# Binding a nuclear transport factor 2 family protein

The target is a nuclear transport factor 2 family protein from Flavobacteriales.

Target sequence: MKHLFIFCFIAISWLARAQVESNSILYKTILSKDSLLFNIGFNTCDISQFEALLSEQFEFFHDKSGISDRKKFLSDLKNGLCKSPETYQSRRELITEKTQVFPLYENGELYGAIQYGEHRFYEKMEGKAEQFASTAKFTHVWIIENGKWKLRSGLSYDHQK

Starting minibinder: MSDSNLTPEEKEAQEQMEEVKDDYLDNGIPPKEHKKRLEEIYKGNPSEFAEKLFDALYSITIF

All structures and outcomes here are computational predictions, and none has been confirmed by experiment.

## Around target Y88 and the edges of the site

The first step makes two replacements in the binder, D to Q at position 22 and A to I at position 56. D22, in helix 1, forms a salt bridge with target K161 and lies near the like-charged E123, while A56, in helix 3, rests against target Y88. The variant underperforms the starting design by a wide margin in silico. It cannot be placed reliably on the target, perhaps because the salt bridge is gone or because isoleucine crowds the tyrosine.

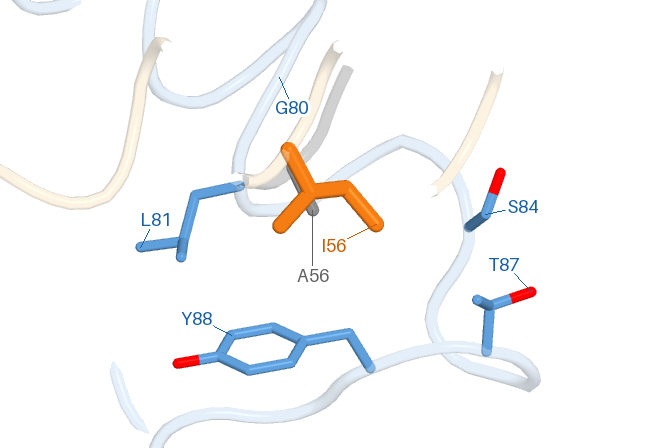
A to I at position 56 near target L81, T87 and Y88, with the old side chain gray, the new one orange and target residues blue. These views use one predicted model apiece and draw its polar contacts as dashes; the text counts only contacts that most of the models share.

The starting design remains the incumbent and next receives L to F at position 53 and I to P at position 60. L53, in helix 3, lies against target T87 and Y88, and I60, in the binder's C-terminal tail, only grazes Y88. This pair underperforms in silico. F53 extends its contacts to target M125, P60 brushes S65, and binder Y24 gains a hydrogen bond to the target's K64 backbone. These gains do not explain the decline, though proline may restrict the tail's shape.

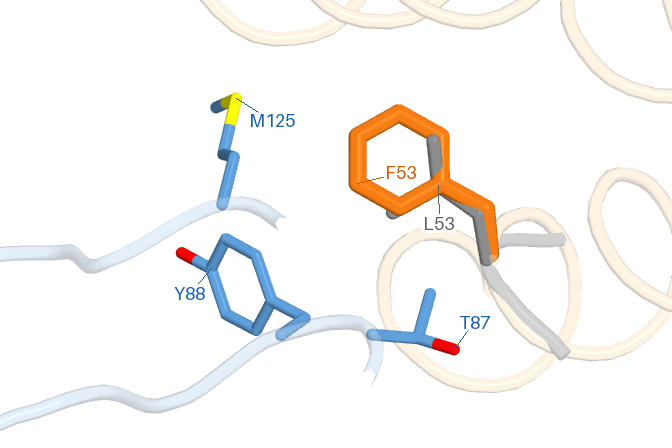
L to F at position 53, with target T87, Y88 and M125.

Next come L to Y at position 6 and L to G at position 25. L6, in the N-terminal loop, skims target E126, and the backbone of L25, in helix 1, hydrogen-bonds to target K64. In silico, the result severely underperforms the incumbent. No dependable bound structure emerges. Glycine could still make a backbone bond, but it may loosen the helix, and the tyrosine's role cannot be separated out.

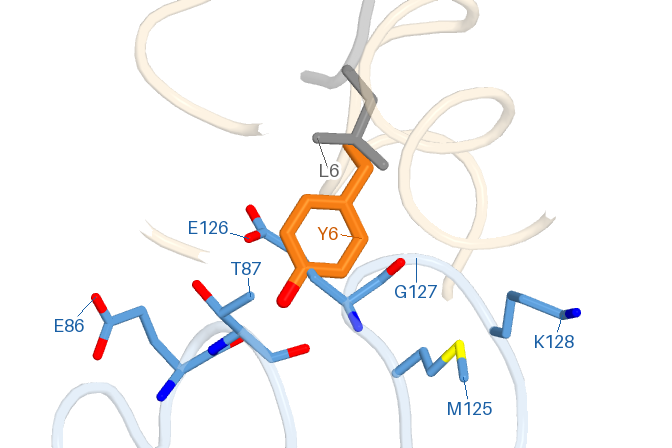
L to Y at position 6, with the variant overlaid on the earlier design's pose beside target M125, E126 and G127.

The following step combines S to P at position 4 with K to R at position 21. S4, in the N-terminal loop, touches target E126, and K21, in helix 1, pairs with target E123 close to the positive K161. The combination underperforms in silico. R21 keeps the salt bridge, but P4 has no stable contact. Binder E18 now leans on target K128, and target L81 meets binder I60 instead of I62. Either the lost loop contact or this rearrangement could be responsible.

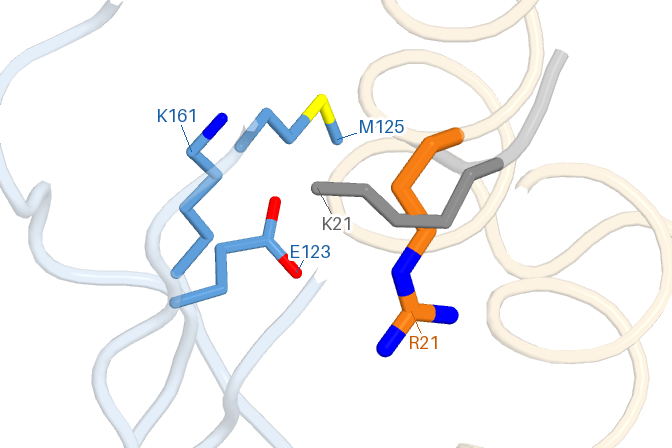
K to R at position 21, with target E123, M125 and K161.

Helix 3 then receives F to L at position 49 and K to Q at position 52. F49 contacts target T87 and E126, while K52 lies along S84 and T87 and forms a salt bridge with E86. In silico the variant is on a par with the incumbent, which stays. L49 retains only the E126 contact, and Q52 holds its place with hydrogen bonds to target E86 and T87. Neutral polar contacts can apparently stand in for this ion pair.

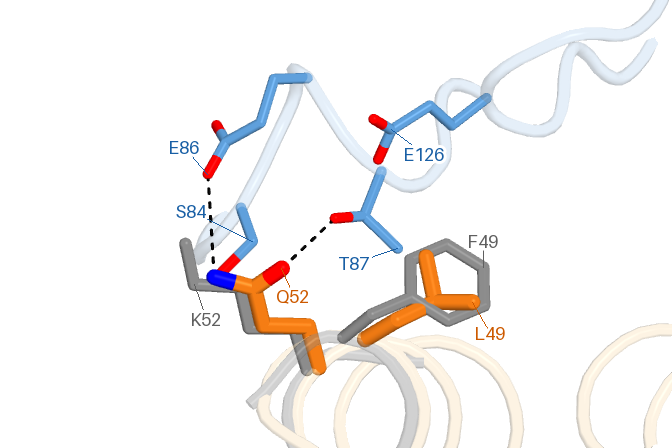
K to Q at position 52 and F to L at position 49, with target S84, E86, T87 and E126.

## The binder's terminal loops and the aromatic pocket

S to N at position 4 is tried with S to V at position 59. S4 meets target E126, and S59, at the start of the tail, sits against helical target residues D76 and G80. The incumbent outperforms this variant in silico. V59 adds a contact with target L81, while N4 has no lasting partner. Both replacements at position 4 thus give up the E126 contact, a possible shared cause, although neither is tested alone.

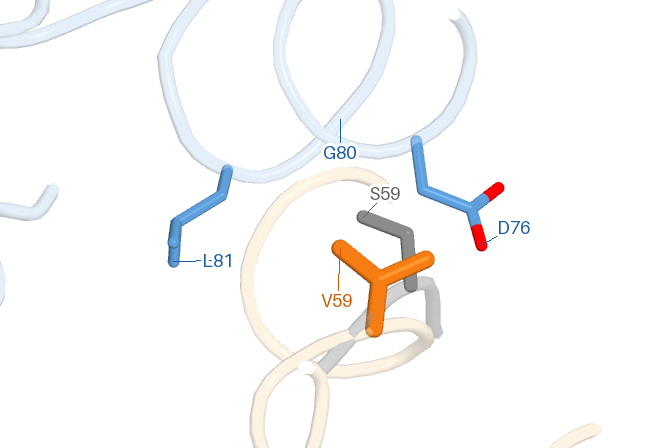
S to V at position 59, with target D76, G80 and L81.

Another step pairs Y to E at position 24 with F to W at position 63. Y24, in helix 1, lightly touches target K64 and S65. The terminal F63 nestles among target F38, F42, F50, F60, F73 and F121, with backbone hydrogen bonds to S156 and H159. The variant underperforms drastically in silico, and its position on the target is uncertain. Tryptophan is plausibly too large for this aromatic pocket, though the new charge at position 24 may contribute.

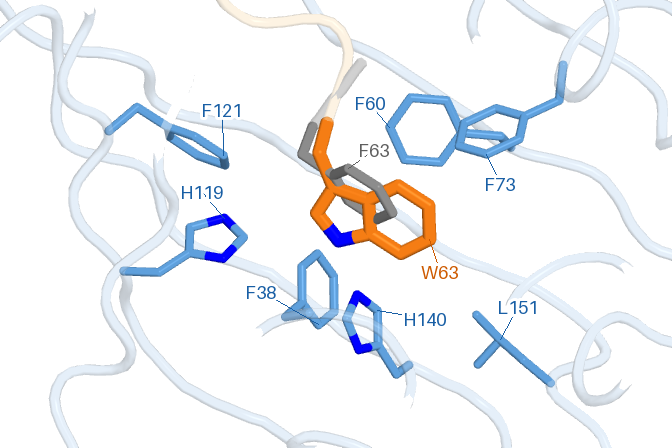
F to W at position 63, with target F38, F60, F73, F121 and H140.

A single replacement follows, T to F at position 61, where the tail's threonine rests on target S65. In silico performance is essentially unchanged, and the incumbent is kept. F61 makes only glancing contact with S65, while binder Y24 gains a hydrogen bond to the target's K64 backbone. The added ring seems to find no hydrophobic surface to cover.

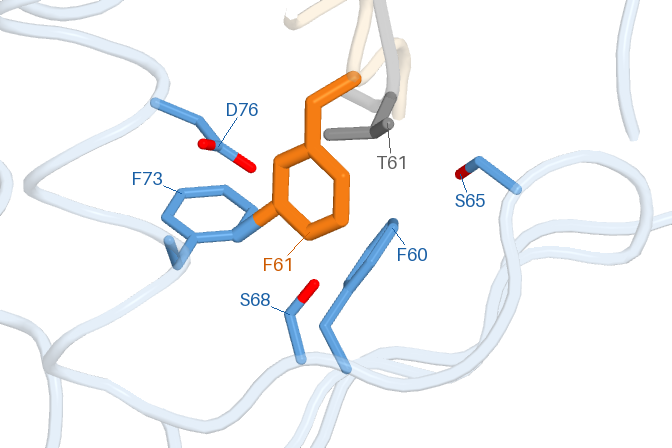
T to F at position 61, with target S65, F73 and D76.

L to P at position 6 is then joined to F to L at position 49. L6 is at the fringe of target E126, and F49 contacts both E126 and T87. Together they underperform in silico, with no trustworthy binding arrangement. Because L49 is tolerated alongside Q52, suspicion falls on the proline, which may constrain the N-terminal loop.

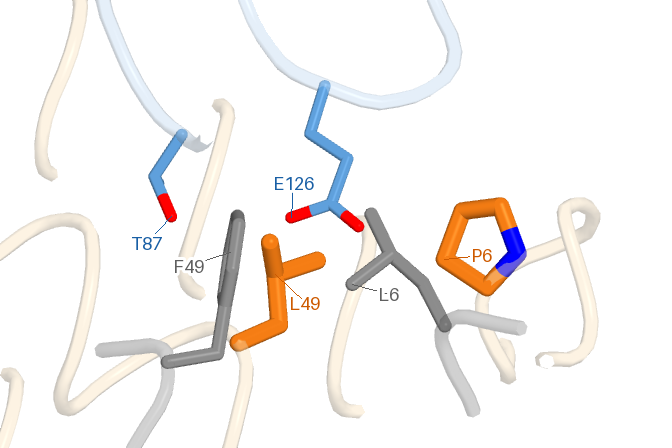
F to L at position 49 and L to P at position 6, with target T87 and E126.

The next replacements are A to S at position 56 and I to T at position 62. A56 touches target Y88, and I62, in the tail, contacts target F42, F73, D76, L77 and L81. This design underperforms the incumbent in silico. S56 still meets Y88, but T62 trades its neighbours for target F121 and a backbone hydrogen bond to H62. A smaller, more polar side chain probably suits that largely hydrophobic patch less well.

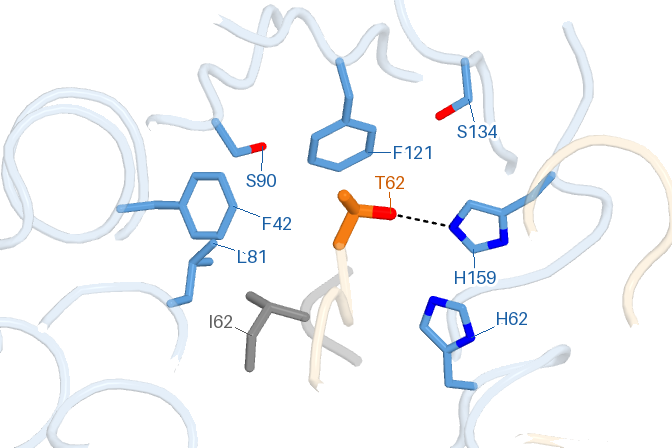
I to T at position 62, with target F42, H62, L81 and F121.

## Side chains facing target Y88

K to R at position 21 returns, now with L to W at position 53. K21 forms the salt bridge to target E123, and L53 covers target T87 and Y88. In silico, the pair underperforms heavily and yields no credible complex. Since R21 can keep its salt bridge, as seen earlier, tryptophan's bulk is the likelier problem. That would also fit the milder decline with phenylalanine at position 53.

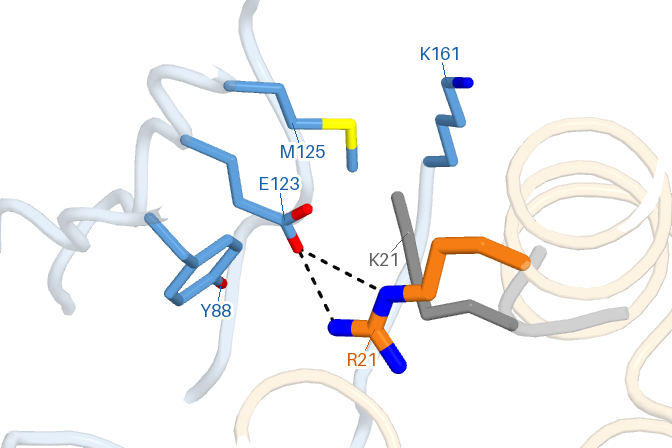
K to R at position 21, with target Y88, E123 and K161.

I to Y at position 60 is tested alone, replacing a tail residue that scarcely reaches target Y88. The variant roughly matches the incumbent in silico and is not carried forward. Y60 only skims target S65 and L81, suggesting that this position has room for a ring but little for it to grip.

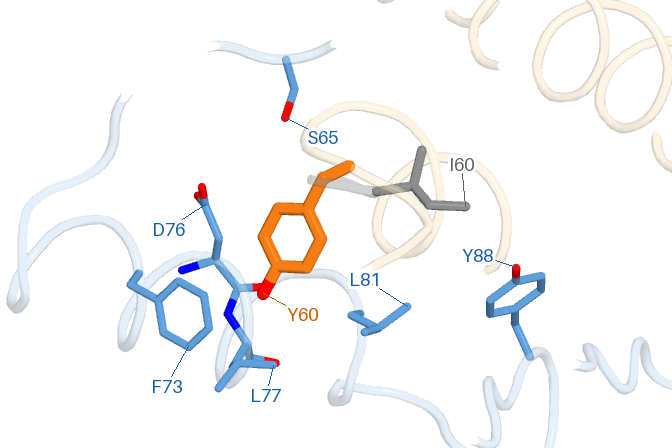
I to Y at position 60, with target S65, L81 and Y88.

Two neighbours in helix 3 change next, D to E at position 55 and A to F at position 56. D55 forms a salt bridge with target K83, and A56 abuts target Y88. The design greatly underperforms in silico, and its binding mode is unresolved. Glutamate preserves the charge, so crowding by phenylalanine seems the more probable cause. Serine keeps the Y88 contact at position 56, whereas both variants with large residues there lose a reliable pose.

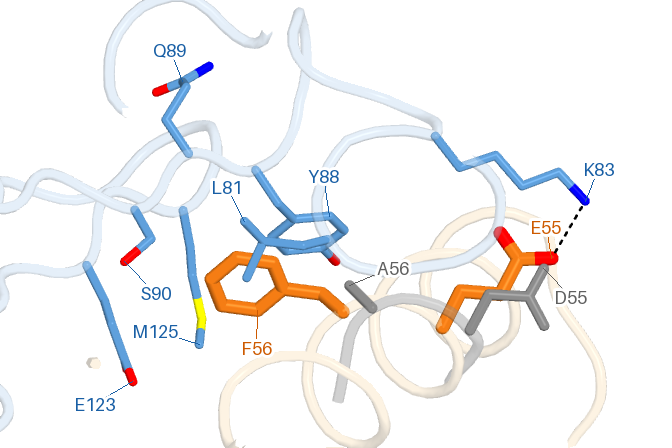
A to F at position 56 and D to E at position 55, with target L81, K83 and Y88.

## The target's E123 to Q131 stretch

Helix 1 now takes Q to R at position 14 and E to Q at position 18. Both original residues lie against target M125. Q14 also hydrogen-bonds to the target's E126 backbone, while E18 pairs with K128 but sits near the negative E123. This variant outperforms the incumbent in silico and takes its place.

R14 keeps the earlier contacts and reaches target K128, and Q18 hydrogen-bonds to target E123 and Q131. Binder E15 takes over the salt bridge to K128, and binder Y24 bonds to the target's K64 backbone. Turning a repulsion into a hydrogen bond is a plausible explanation, but the two replacements share the credit.

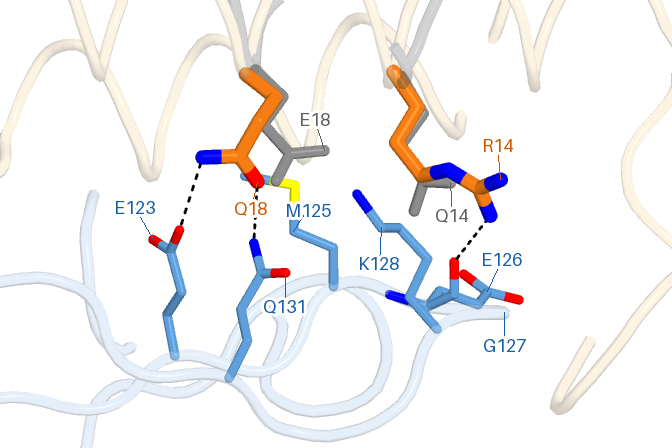
E to Q at position 18 and Q to R at position 14, with target E123, M125, E126, K128 and Q131.

On this background comes L to H at position 6, where the leucine now rests against target E126. The histidine variant outperforms in silico and becomes the incumbent. H6 keeps that contact, and binder K21 gains a hydrogen bond to target Y88, although the E15 salt bridge and F49's contact with target E126 disappear. Histidine may suit an acidic neighbour better than leucine does. Polarity alone is not a sufficient rule, given the earlier result with tyrosine and G25.

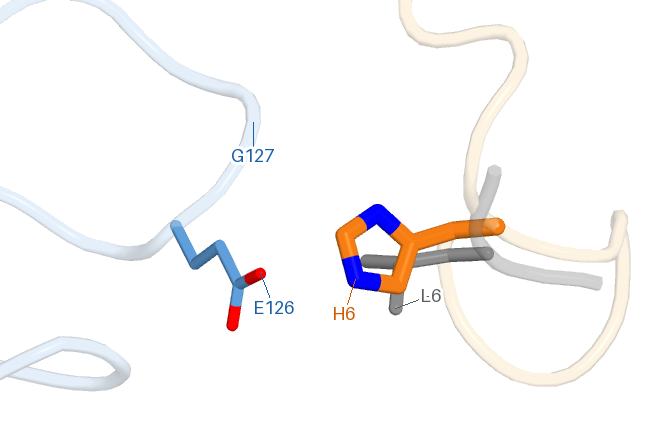
L to H at position 6, with target E126 and G127.

## From target K64 to the pocket

The next step introduces L to M at position 25 and P to L at position 31. L25 reaches target K64 through a backbone hydrogen bond, and P31, in helix 2, makes faint contact with target K64 and S65. In silico the pair outperforms the incumbent, and both replacements are kept. M25 lies against target K64 and H159, and L31 settles on S65. Binder F49 regains target E126, while K21 loses its bond to target Y88 and I62 leaves target D76. Fuller side-chain packing along this edge probably helps, though neither replacement is isolated.

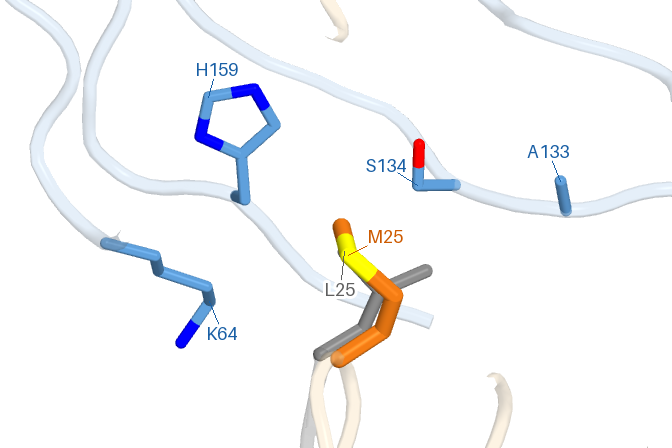
L to M at position 25, with target K64, S134 and H159.

F to T at position 49 is then combined with F to I at position 63. F49 contacts target T87 and E126, and F63 occupies the aromatic pocket. The variant underperforms sharply in silico and is set aside. T49 hardly reaches T87, while I63 retains only target F121 and loses the backbone hydrogen bonds. Binder R14 also slips from target M125, G127 and K128. An underfilled pocket is the likeliest cause, which together with the tryptophan result suggests a close fit to phenylalanine.

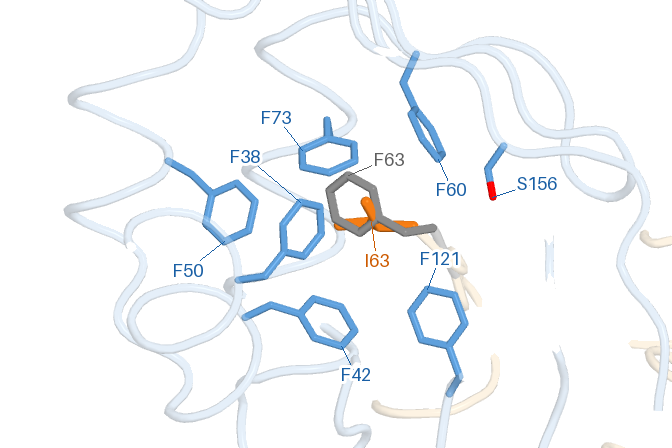
F to I at position 63, with target F38, F42, F50, F60, F73, F121 and S156.

## What the target asks of a binder

The best design carries H6, R14, Q18, M25 and L31. It far outperforms the starting design in silico, and its interface is predicted with confidence.

Final minibinder: MSDSNHTPEEKEAREQMQEVKDDYMDNGIPLKEHKKRLEEIYKGNPSEFAEKLFDALYSITIF

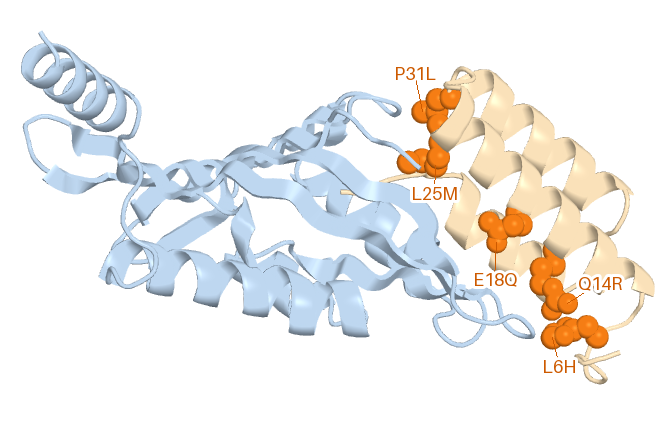
The final complex, with the target pale blue, the binder pale orange and side chains that differ from the start as orange spheres.

The predictions favor a terminal phenylalanine at binder position 63, filling the target's aromatic pocket with its backbone bonded to S156 and H159. Against target Y88, they favor a small residue at position 56 and a medium aliphatic one at 53. Along the target's E123 to Q131 stretch, they favor histidine at 6, arginine at 14, a neutral amide at 18 and lysine at 21. Methionine at 25 and leucine at 31 cover target K64 and S65, while aspartates at 22 and 55 pair with target K161 and K83.

Positions 52, 60 and 61 appear more tolerant. Isoleucine is preferred to threonine at 62, although it makes no steady contact in the final model. Mostly on the evidence of paired replacements, the predictions argue against resizing F63, adding bulk at 53 or 56, placing glycine at 25, and putting proline in the terminal loops at 4, 6 or 60.